# A nanobody against a Pseudonocardia DUF6841 protein

The starting design is a 117-residue nanobody (VHH) that sits across two helices and a neighbouring loop of a DUF6841 domain-containing protein from Pseudonocardia. Every structure and binding effect described here is computed, not measured.

Target sequence: MTTPADAVAVERSVRAAYTDYVACFQRGDPDATAAYFTAPLLRVADGRTTVHPTADDVRRMLAGMTQRLDALGYSGSSVASLEVSVLDRTAALVRSRGTRHDRAGATLQAFDVLYLVVRPGADASWRITTLVSVRGAP

Starting nanobody: DVQLVESGGGVVQPGGSLRLSCVASGYTEIILHAGWYRQAPGKEREKVAHILAGGIALYADSAKGRFTISRDESKNTVYLQMNSLRPEDTAAYYCRAYDAESNKFYWGQGTLVTVSS

In silico complex, binder last:
Amino acid sequence: MTTPADAVAVERSVRAAYTDYVACFQRGDPDATAAYFTAPLLRVADGRTTVHPTADDVRRMLAGMTQRLDALGYSGSSVASLEVSVLDRTAALVRSRGTRHDRAGATLQAFDVLYLVVRPGADASWRITTLVSVRGAP
Amino acid sequence: DVQLVESGGGVVQPGGSLRLSCVASGYTEIILHAGWYRQAPGKEREKVAHILAGGIALYADSAKGRFTISRDESKNTVYLQMNSLRPEDTAAYYCRAYDAESNKFYWGQGTLVTVSS
């Protein structure tokens, strides 16, 4: 059972992990970025679920995403909204909305992603096990 | 303005141990991500170890089993414990840390490690 004080501490640790994940992603540090994911990983978009069963599958997915962004001139992300919902000491939801930019500051694309993050115990690091790309209004 | 100051380098014999320290200052919040890199003369700088938010430690193959990275958040210090040192570990060792407020990585000045008989 998660108490109110425990929930505040859990939320803080989730926010720290997410903040560092974004930093790793925008710097193009693939080993550090991949460490923030579980295998298997589920990705959900447009009513479809894609499963990445192994750590190698997750790394290939991240490499592909990074390559596509690099081709657009990606240099960083701006997180406009970050909402954290603590479920218990081992699970939380993170909703992140923002934009990705090139080196000149021009917007390349918007993002709206809901993450399920988990950890095996209170002493372990948070990792993303499911992400949902939100693509519009119902 | 984040500043990183390394210490603990020196001259040791093969098989010896050293503990490097990196003390961070000038940050506004917390240091979330830190690591150690090294550069031998005439070589490119390479990752040795890094520690992520929440404590995940990642090591280069050359360091696994011999080196341990750790962090003391109360002292804003990152350590690299280096055991079973070899001549090929001779290099300048640099601390690198991420500051969330500035959204930038910063480097220290380096500390020299020499492993020789």
């Amino acid at each position: 059972m998660t108490t109110p004080a425990d929930a505040v501490a859990v939320e803080r640790s989730v926010r720290a992990a997410y903040t560092d994940y974004v930093a790793c992603f925008q710097r193009g540090d693939p080993d550090a970025t991949a460490a923030y994911f579980t295998a298997p990983l589920l990705r959900v978009a447009d009513g479809r679920t894609t499963v990445h069963p192994t750590a190698d599958d997750v790394r290939r997915m991240l490499a592909g995403m990074t390559q596509r962004l690099d081709a657009l001139g990606y240099s960083g992300s701006s997180v406009a909204s970050l909402e954290v919902s603590v479920l218990d000491r081992t699970a939380a939801l993170v909703r992140s909305r923002g934009t990705r930019h090139d080196r000149a500051g021009a917007t390349l694309q918007a993002f709206d992603v809901l993450y399920l993050v988990v950890r095996p115990g209170a002493d372990a690091s948070w990792r993303i096990t499911t992400l949902v790309s939100v693509r519009g209004a119902p | 303005d984040v500043q990183l100051v390394e210490s603990g380098g020196g001259v040791v014999q093969p098989g010896g141990s050293l503990r490097l320290s990196c003390v961070a200052s000038g940050y506004t919040e917390i240091i979330l991500h830190a690591g150690w890199y090294r550069q031998a003369p005439g070589k490119e700088r390479e990752k040795v170890a890094h520690i992520l938010a929440g404590g995940i430690a990642l090591y280069a193959d050359s360091a696994k089993g011999r080196f341990t990275i750790s962090r003391d958040e109360s002292k804003n210090t990152v350590y690299l414990q280096m055991n079973s040192l070899r001549p090929e570990d001779t290099a300048a060792y640099y601390c690198r840390a991420y500051d969330a407020e500035s959204n930038k990585f910063y480097w220290g000045q380096g500390t020299l490690v020499t492993v020789s008989s």

Numbering is sequential along each chain, not by an antibody scheme. In CDR1, L32 and H33 meet the target helix carrying T19, D20 and R27, while Y98, N103 and F105 of CDR3 reach its A23, Q26 and R27. CDR2 covers the second helix, at target A32, A35 and Y36, and extends to S125 in the loop. Framework K47 forms a salt bridge with target D29.

Each trial makes changes to the template, the best design so far, and is compared with it.

## CDR1 and CDR2 across the helices

Trial 1 combines L32G, G55R, I56V and F105Y, and predicted affinity falls sharply. Glycine removes the leucine that lies against target T19 and D20, and valine shortens the CDR2 side chain resting on A35 and S125. Nearby arginine adds bulk and charge, and the ring on target R27 gains a hydroxyl. The variant has no reliable placement, so its new contacts are unknown.

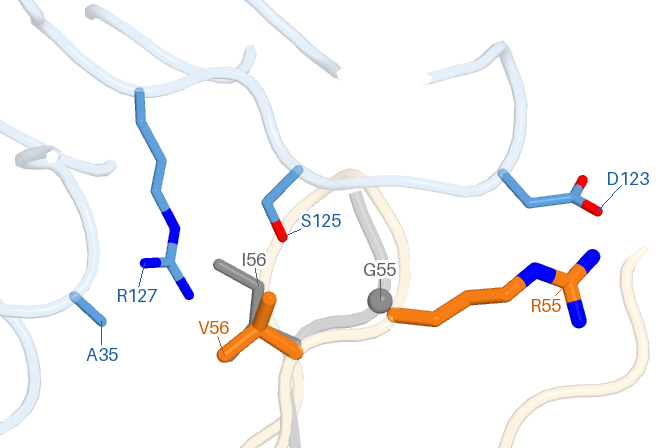
I56V and G55R near target A35, D123, S125 and R127, with old side chains gray, new ones orange and target residues blue. Dashes in these pictures mark polar contacts in a single prediction; only those that persist from model to model count as bonds in the text.

Trial 2, with A53L, G55N and N103V, is predicted to impair binding. In the template, A53 of CDR2 lies against target D20 and hydrogen-bonds through its backbone to D20 and Y36, so leucine may not fit. Valine also cannot keep N103's side-chain hydrogen bonding to target Q26. No clear binding mode emerges to test either idea.

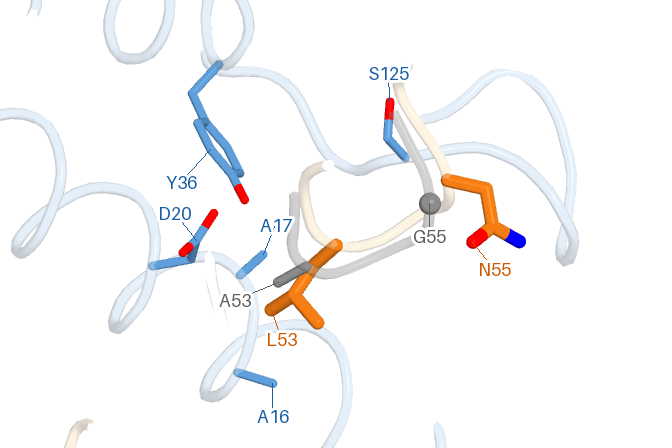
A53L and G55N with target D20, Y36 and S125.

With L32F, G55R and F105L in trial 3, the modelled interaction gets much weaker, and the pose becomes uncertain. A rigid ring replaces the leucine on target T19 and D20, while the ring against R27 is lost. G55, which only grazes target S125, again becomes arginine, but the changes cannot be separated.

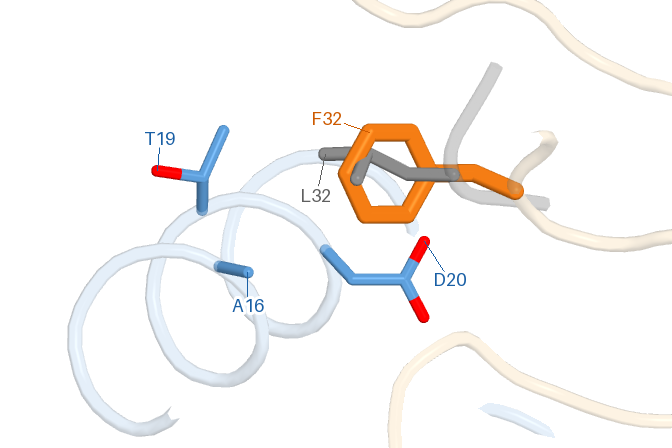
L32F beside target A16, T19 and D20.

Trial 4 makes H33S alone, which is predicted to be deleterious. The histidine hydrogen-bonds to target D20 and R27, and serine is probably too short to span them. The variant's position is unresolved, but in this template the histidine seems to matter.

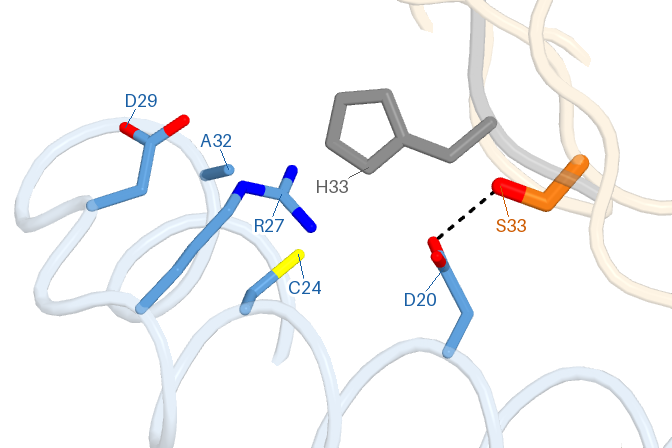
H33S with target D20, C24 and R27.

Trial 5 brings L32I, I56S and Y98M, and underperforms in silico. Isoleucine moves the branch of the side chain facing target T19 and D20, serine gives up hydrophobic surface against A35, and methionine replaces the ring over A23. Poorer packing is plausible, though there is no dependable model to show it.

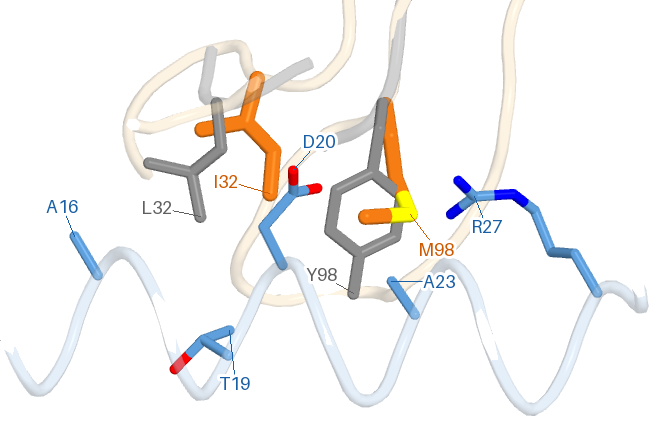
L32I and Y98M overlaid on the template's pose, near target T19, D20 and A23.

In trial 6, L32G, G54F, I56V and N103D make predicted affinity fall steeply. G54 of CDR2 hydrogen-bonds through its backbone to target S125, and a phenyl ring could disturb that close approach. The leucine on target T19 and D20 also goes, and N103's bond to Q26 now depends on a charged group. The complex is too uncertain to single out a cause.

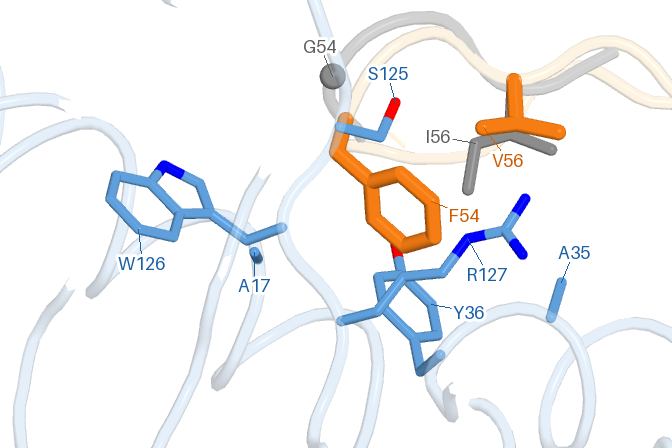
I56V and G54F overlaid on the template's pose, near target A35, Y36, S125 and W126.

Trial 7 introduces L32V, L52I, A53L and L58H, and is predicted to impair binding severely. CDR2's L52 rests on target A32 and Y36, and L58 on A32 and A35. Reshaping one, making the other polar and enlarging A53 may spoil this hydrophobic patch, although no trustworthy pose confirms it.

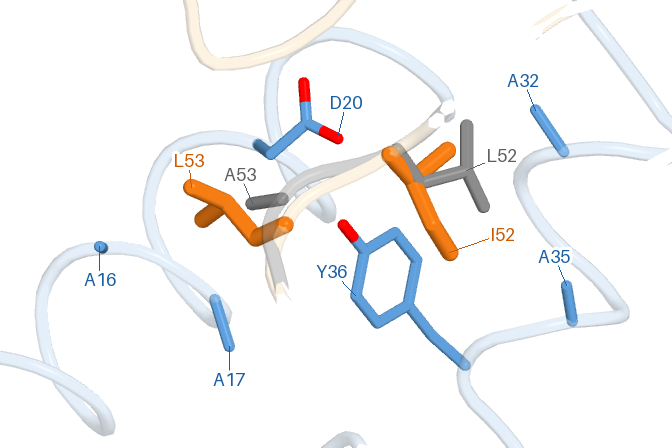
A53L and L52I overlaid on the template's pose, by target D20, A32 and Y36.

For trial 8, with L32F, H33N, G54S and A100K, the modelled interaction gets far weaker. Both CDR1 residues on target D20 change, and asparagine may not reproduce histidine's hydrogen bonds. Serine restricts the backbone beside target S125, and lysine adds charge where A100 of CDR3 brushes T19. The nanobody finds no settled position.

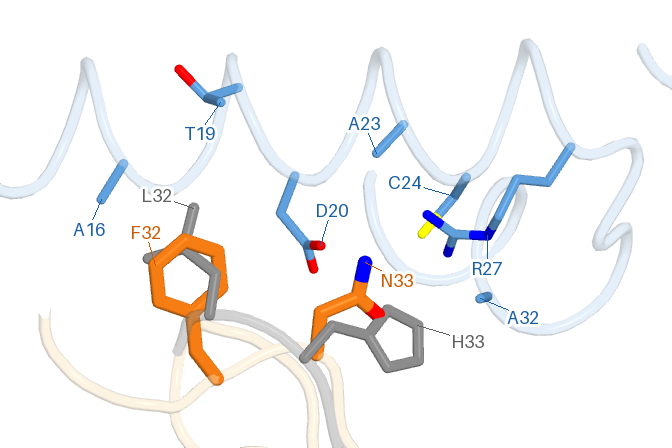
H33N and L32F overlaid on the template's pose, by target T19, D20 and R27.

Trial 9 tests L52M, A53E, G54I and Y98G, which together are predicted to be strongly deleterious. The new contacts are unknown, but glutamate at 53 would put a negative charge against target D20. Both its CDR2 neighbours change shape too, and glycine removes the ring covering target A23.

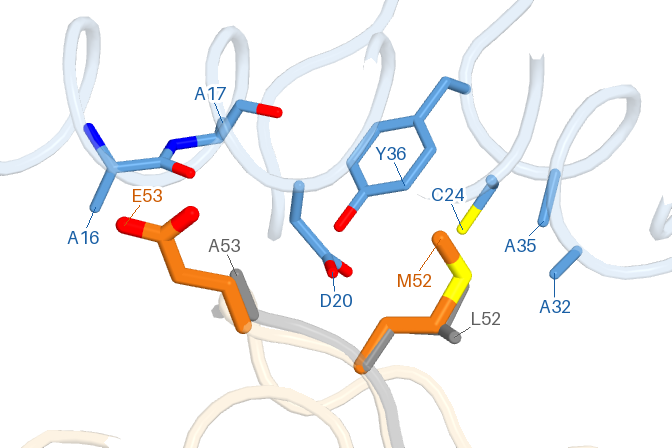
A53E and L52M overlaid on the template's pose, near target D20, A32 and Y36.

Trial 10, carrying I56F, L58Y and F105A, underperforms badly in silico and cannot be placed with confidence. Rings replace the aliphatic side chains around target A35, possibly crowding CDR2 off the helix, while alanine leaves little to lie against target R27.

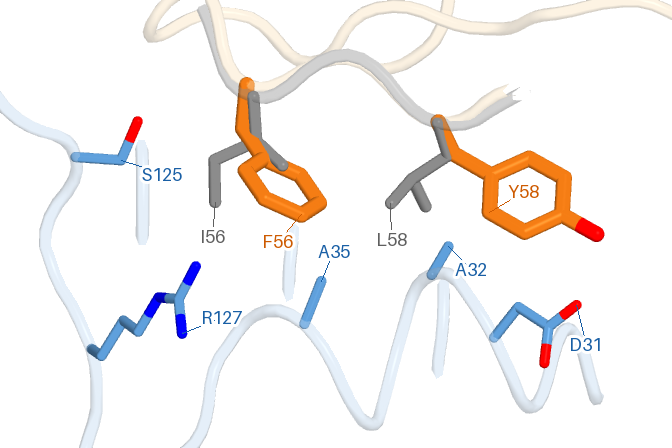
I56F and L58Y overlaid on the template's pose, near target A32, A35 and S125.

With L32V, H33Y and Y98G in trial 11, predicted affinity falls a long way. All face the first helix, where the side chain on target T19 shrinks, the one on D20 grows and the one on A23 disappears. The fit probably suffers, but no convincing pose shows how.

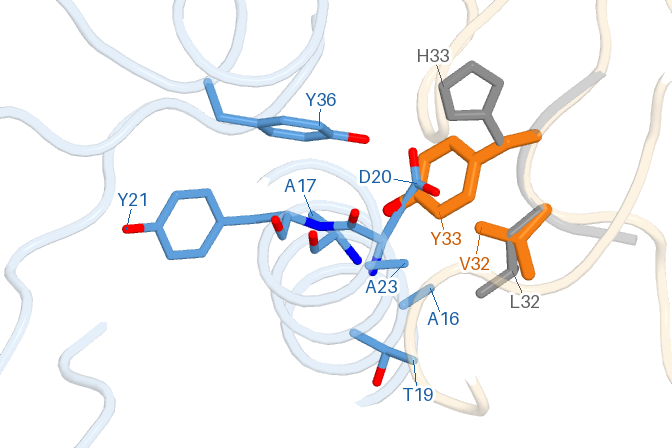
H33Y and L32V overlaid on the template's pose, by target T19, D20 and A23.

## CDR1 away from the contact surface

Trial 12 makes the single change I30S, which is predicted to improve binding greatly and becomes the template. Neither residue touches the target consistently, so contacts do not explain the gain. A small polar side chain may help CDR1 adopt a suitable shape.

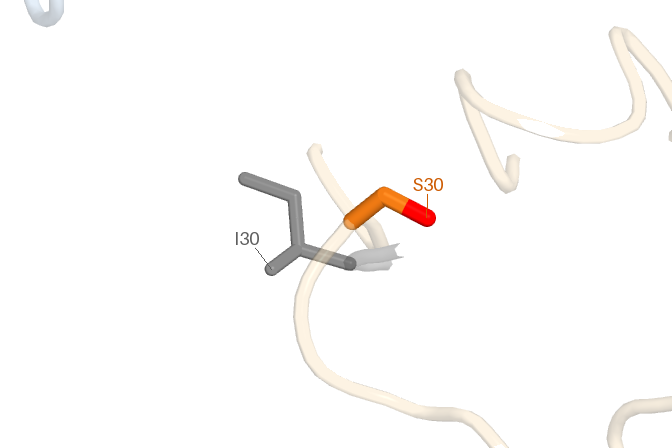
I30S, with no target residue close enough to be drawn.

## The surface around target D20 and Y36

Trial 13 adds H33S, Y98W and N103D, and the modelled interaction gets much weaker. In this template H33 still hydrogen-bonds to target D20, Y98 covers A23, and N103 only skims Q26. Losing the histidine may cost again, but the pose is undetermined and the larger ring or new charge could contribute.

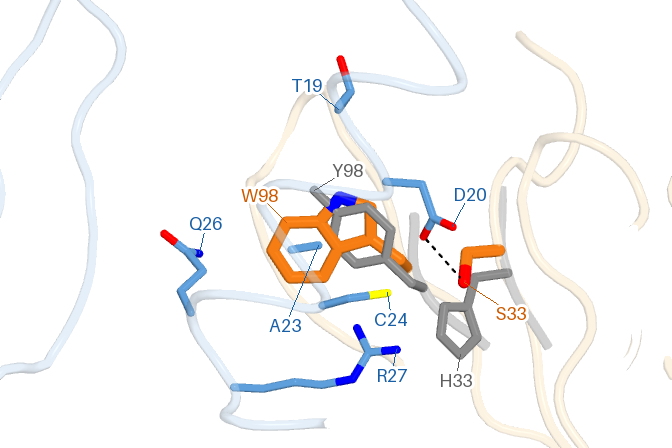
Y98W and H33S with target D20, A23 and R27.

Trial 14 combines H50Y, L52F, G54Q and R96D, and is predicted to be highly deleterious. Aspartate removes a possible repulsion between CDR3's R96 and target R27. However, CDR2 grows at H50, on the fringe of target D29 and A32, at L52 against Y36, and at G54 beside S125. Crowding may outweigh any relief, though the model gives no firm arrangement.

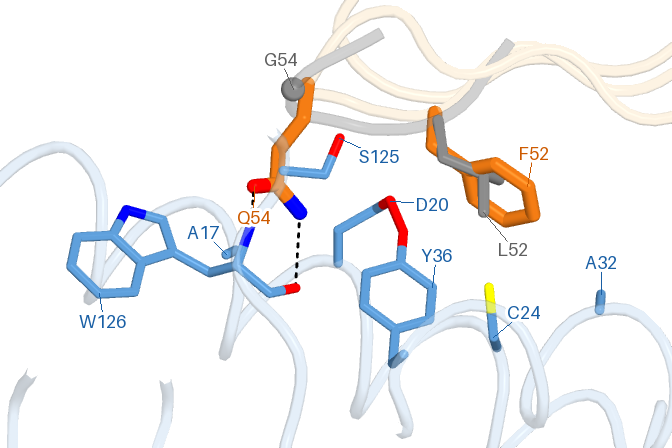
L52F and G54Q near target A32, Y36 and S125.

In trial 15, L52I alone makes predicted affinity fall sharply and leaves the pose in doubt. Isoleucine matches leucine in size and hydrophobicity but branches closer to the backbone. The site on target A32 and Y36 therefore seems to select for shape, consistent with the losses in variants carrying methionine or phenylalanine here.

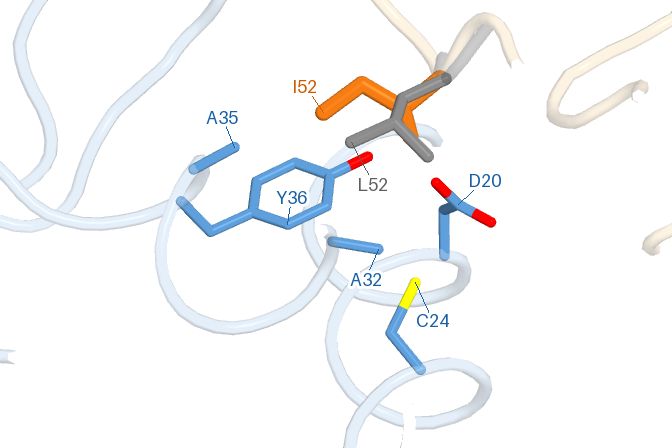
L52I with target A32, A35 and Y36.

Trial 16 brings G54N, Y98W and S102T, outperforms the template in silico and replaces it. N54 keeps the backbone hydrogen bond to target S125, adds one to Y36, and bonds to the backbone of W126, while nestling against all of them. Its short amide may suit this spot better than the serine, glutamine or hydrophobic residues tried earlier, always alongside other changes.

W98 spreads from target A23 onto T19 and D20, while T102 in CDR3 makes no lasting contact. Elsewhere, L58 reaches target D31, L32 leaves T19 and D20, and R96 no longer lies close to R27. No single change can take the credit.

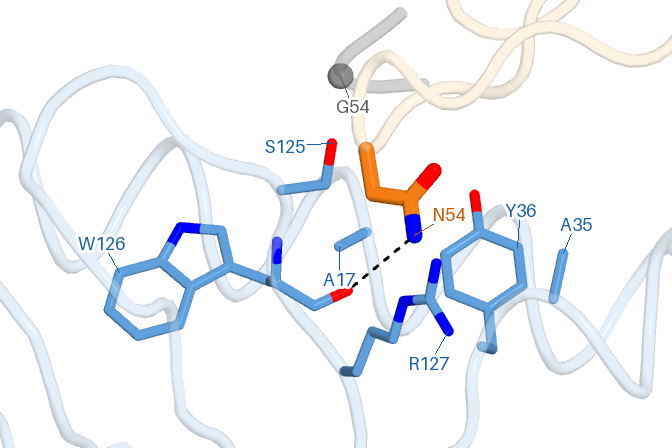
G54N among target A35, Y36, S125 and W126.

With H33S, A34M, I56V and A100S in trial 17, predicted affinity rises, and this variant becomes the template. S33 loses the hydrogen bond to target D20 and hardly reaches it. V56 keeps target A35 but releases S125 and R127. M34 in CDR1 has no stable target contact, and S100 only brushes T19.

Meanwhile N54 gains a hydrogen bond to the backbone of target A35, L32 returns to T19 as W98 leaves it, and L58 loses D31. These shifts do not clearly explain the gain. H33S was costly on its own, so its effect probably depends on context, perhaps on N54 and W98 together securing the pose.

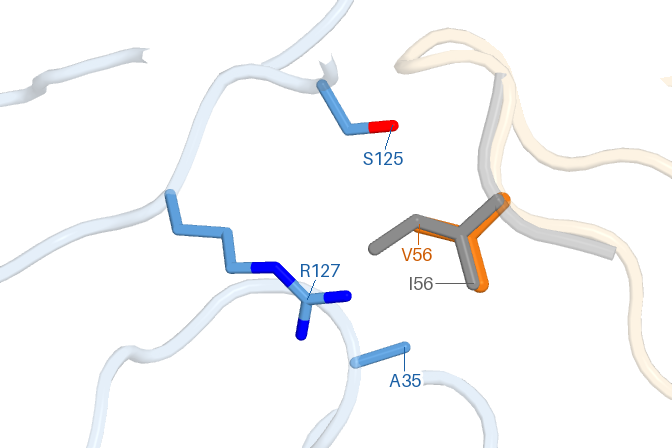
I56V near target A35, S125 and R127.

Trial 18 makes S33L, and the modelled interaction gets far weaker, with no credible pose. Serine sits at the edge of target D20, and leucine would bring a bulky group with no hydrogen-bonding ability up to that carboxylate, a likely mismatch.

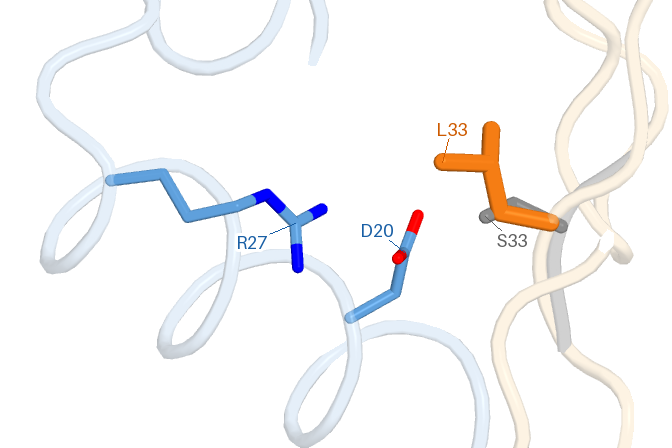
S33L overlaid on the template's pose, near target D20 and R27.

## The interface as a whole

The best design comes from trial 17 and carries I30S, H33S, A34M, G54N, I56V, Y98W, A100S and S102T. It is predicted to bind much more strongly than the start, with a confidently modelled interface.

Final nanobody: DVQLVESGGGVVQPGGSLRLSCVASGYTESILSMGWYRQAPGKEREKVAHILANGVALYADSAKGRFTISRDESKNTVYLQMNSLRPEDTAAYYCRAWDSETNKFYWGQGTLVTVSS

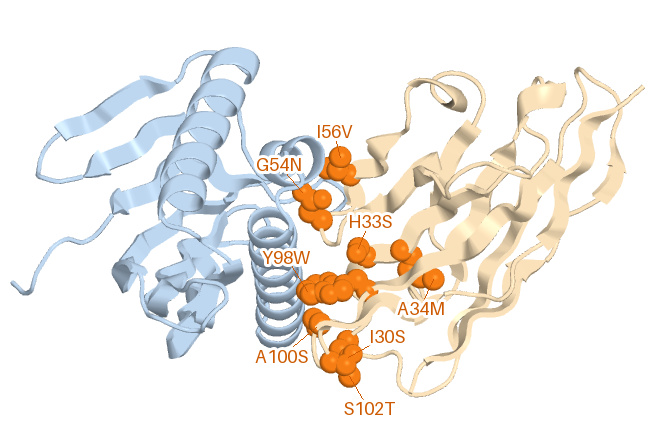
The final complex, with the target pale blue, the nanobody pale orange and side chains that differ from the start as orange spheres.

The predictions favor a closely fitted CDR2: leucine at 52 on target A32 and Y36, a small A53 whose backbone bonds to D20 and Y36, and asparagine at 54 bonding to the backbone of A35 and W126. Aliphatic V56 and L58 cover the target's A35 and A32, and K47 pairs with its D29. Along the first helix, the favored design sets L32 on target A16 and T19, W98 on D20 and A23, and F105 on R27.

Serine is preferred to isoleucine at nanobody position 30, and position 33 appears to need a polar residue, histidine or serine depending on its surroundings. The clearest things to avoid are isoleucine at 52 and leucine at 33. Bulk or negative charge at 53, arginine at 55 and loss of the rings at 98 or 105 also look unfavorable, though these were tested only in combination.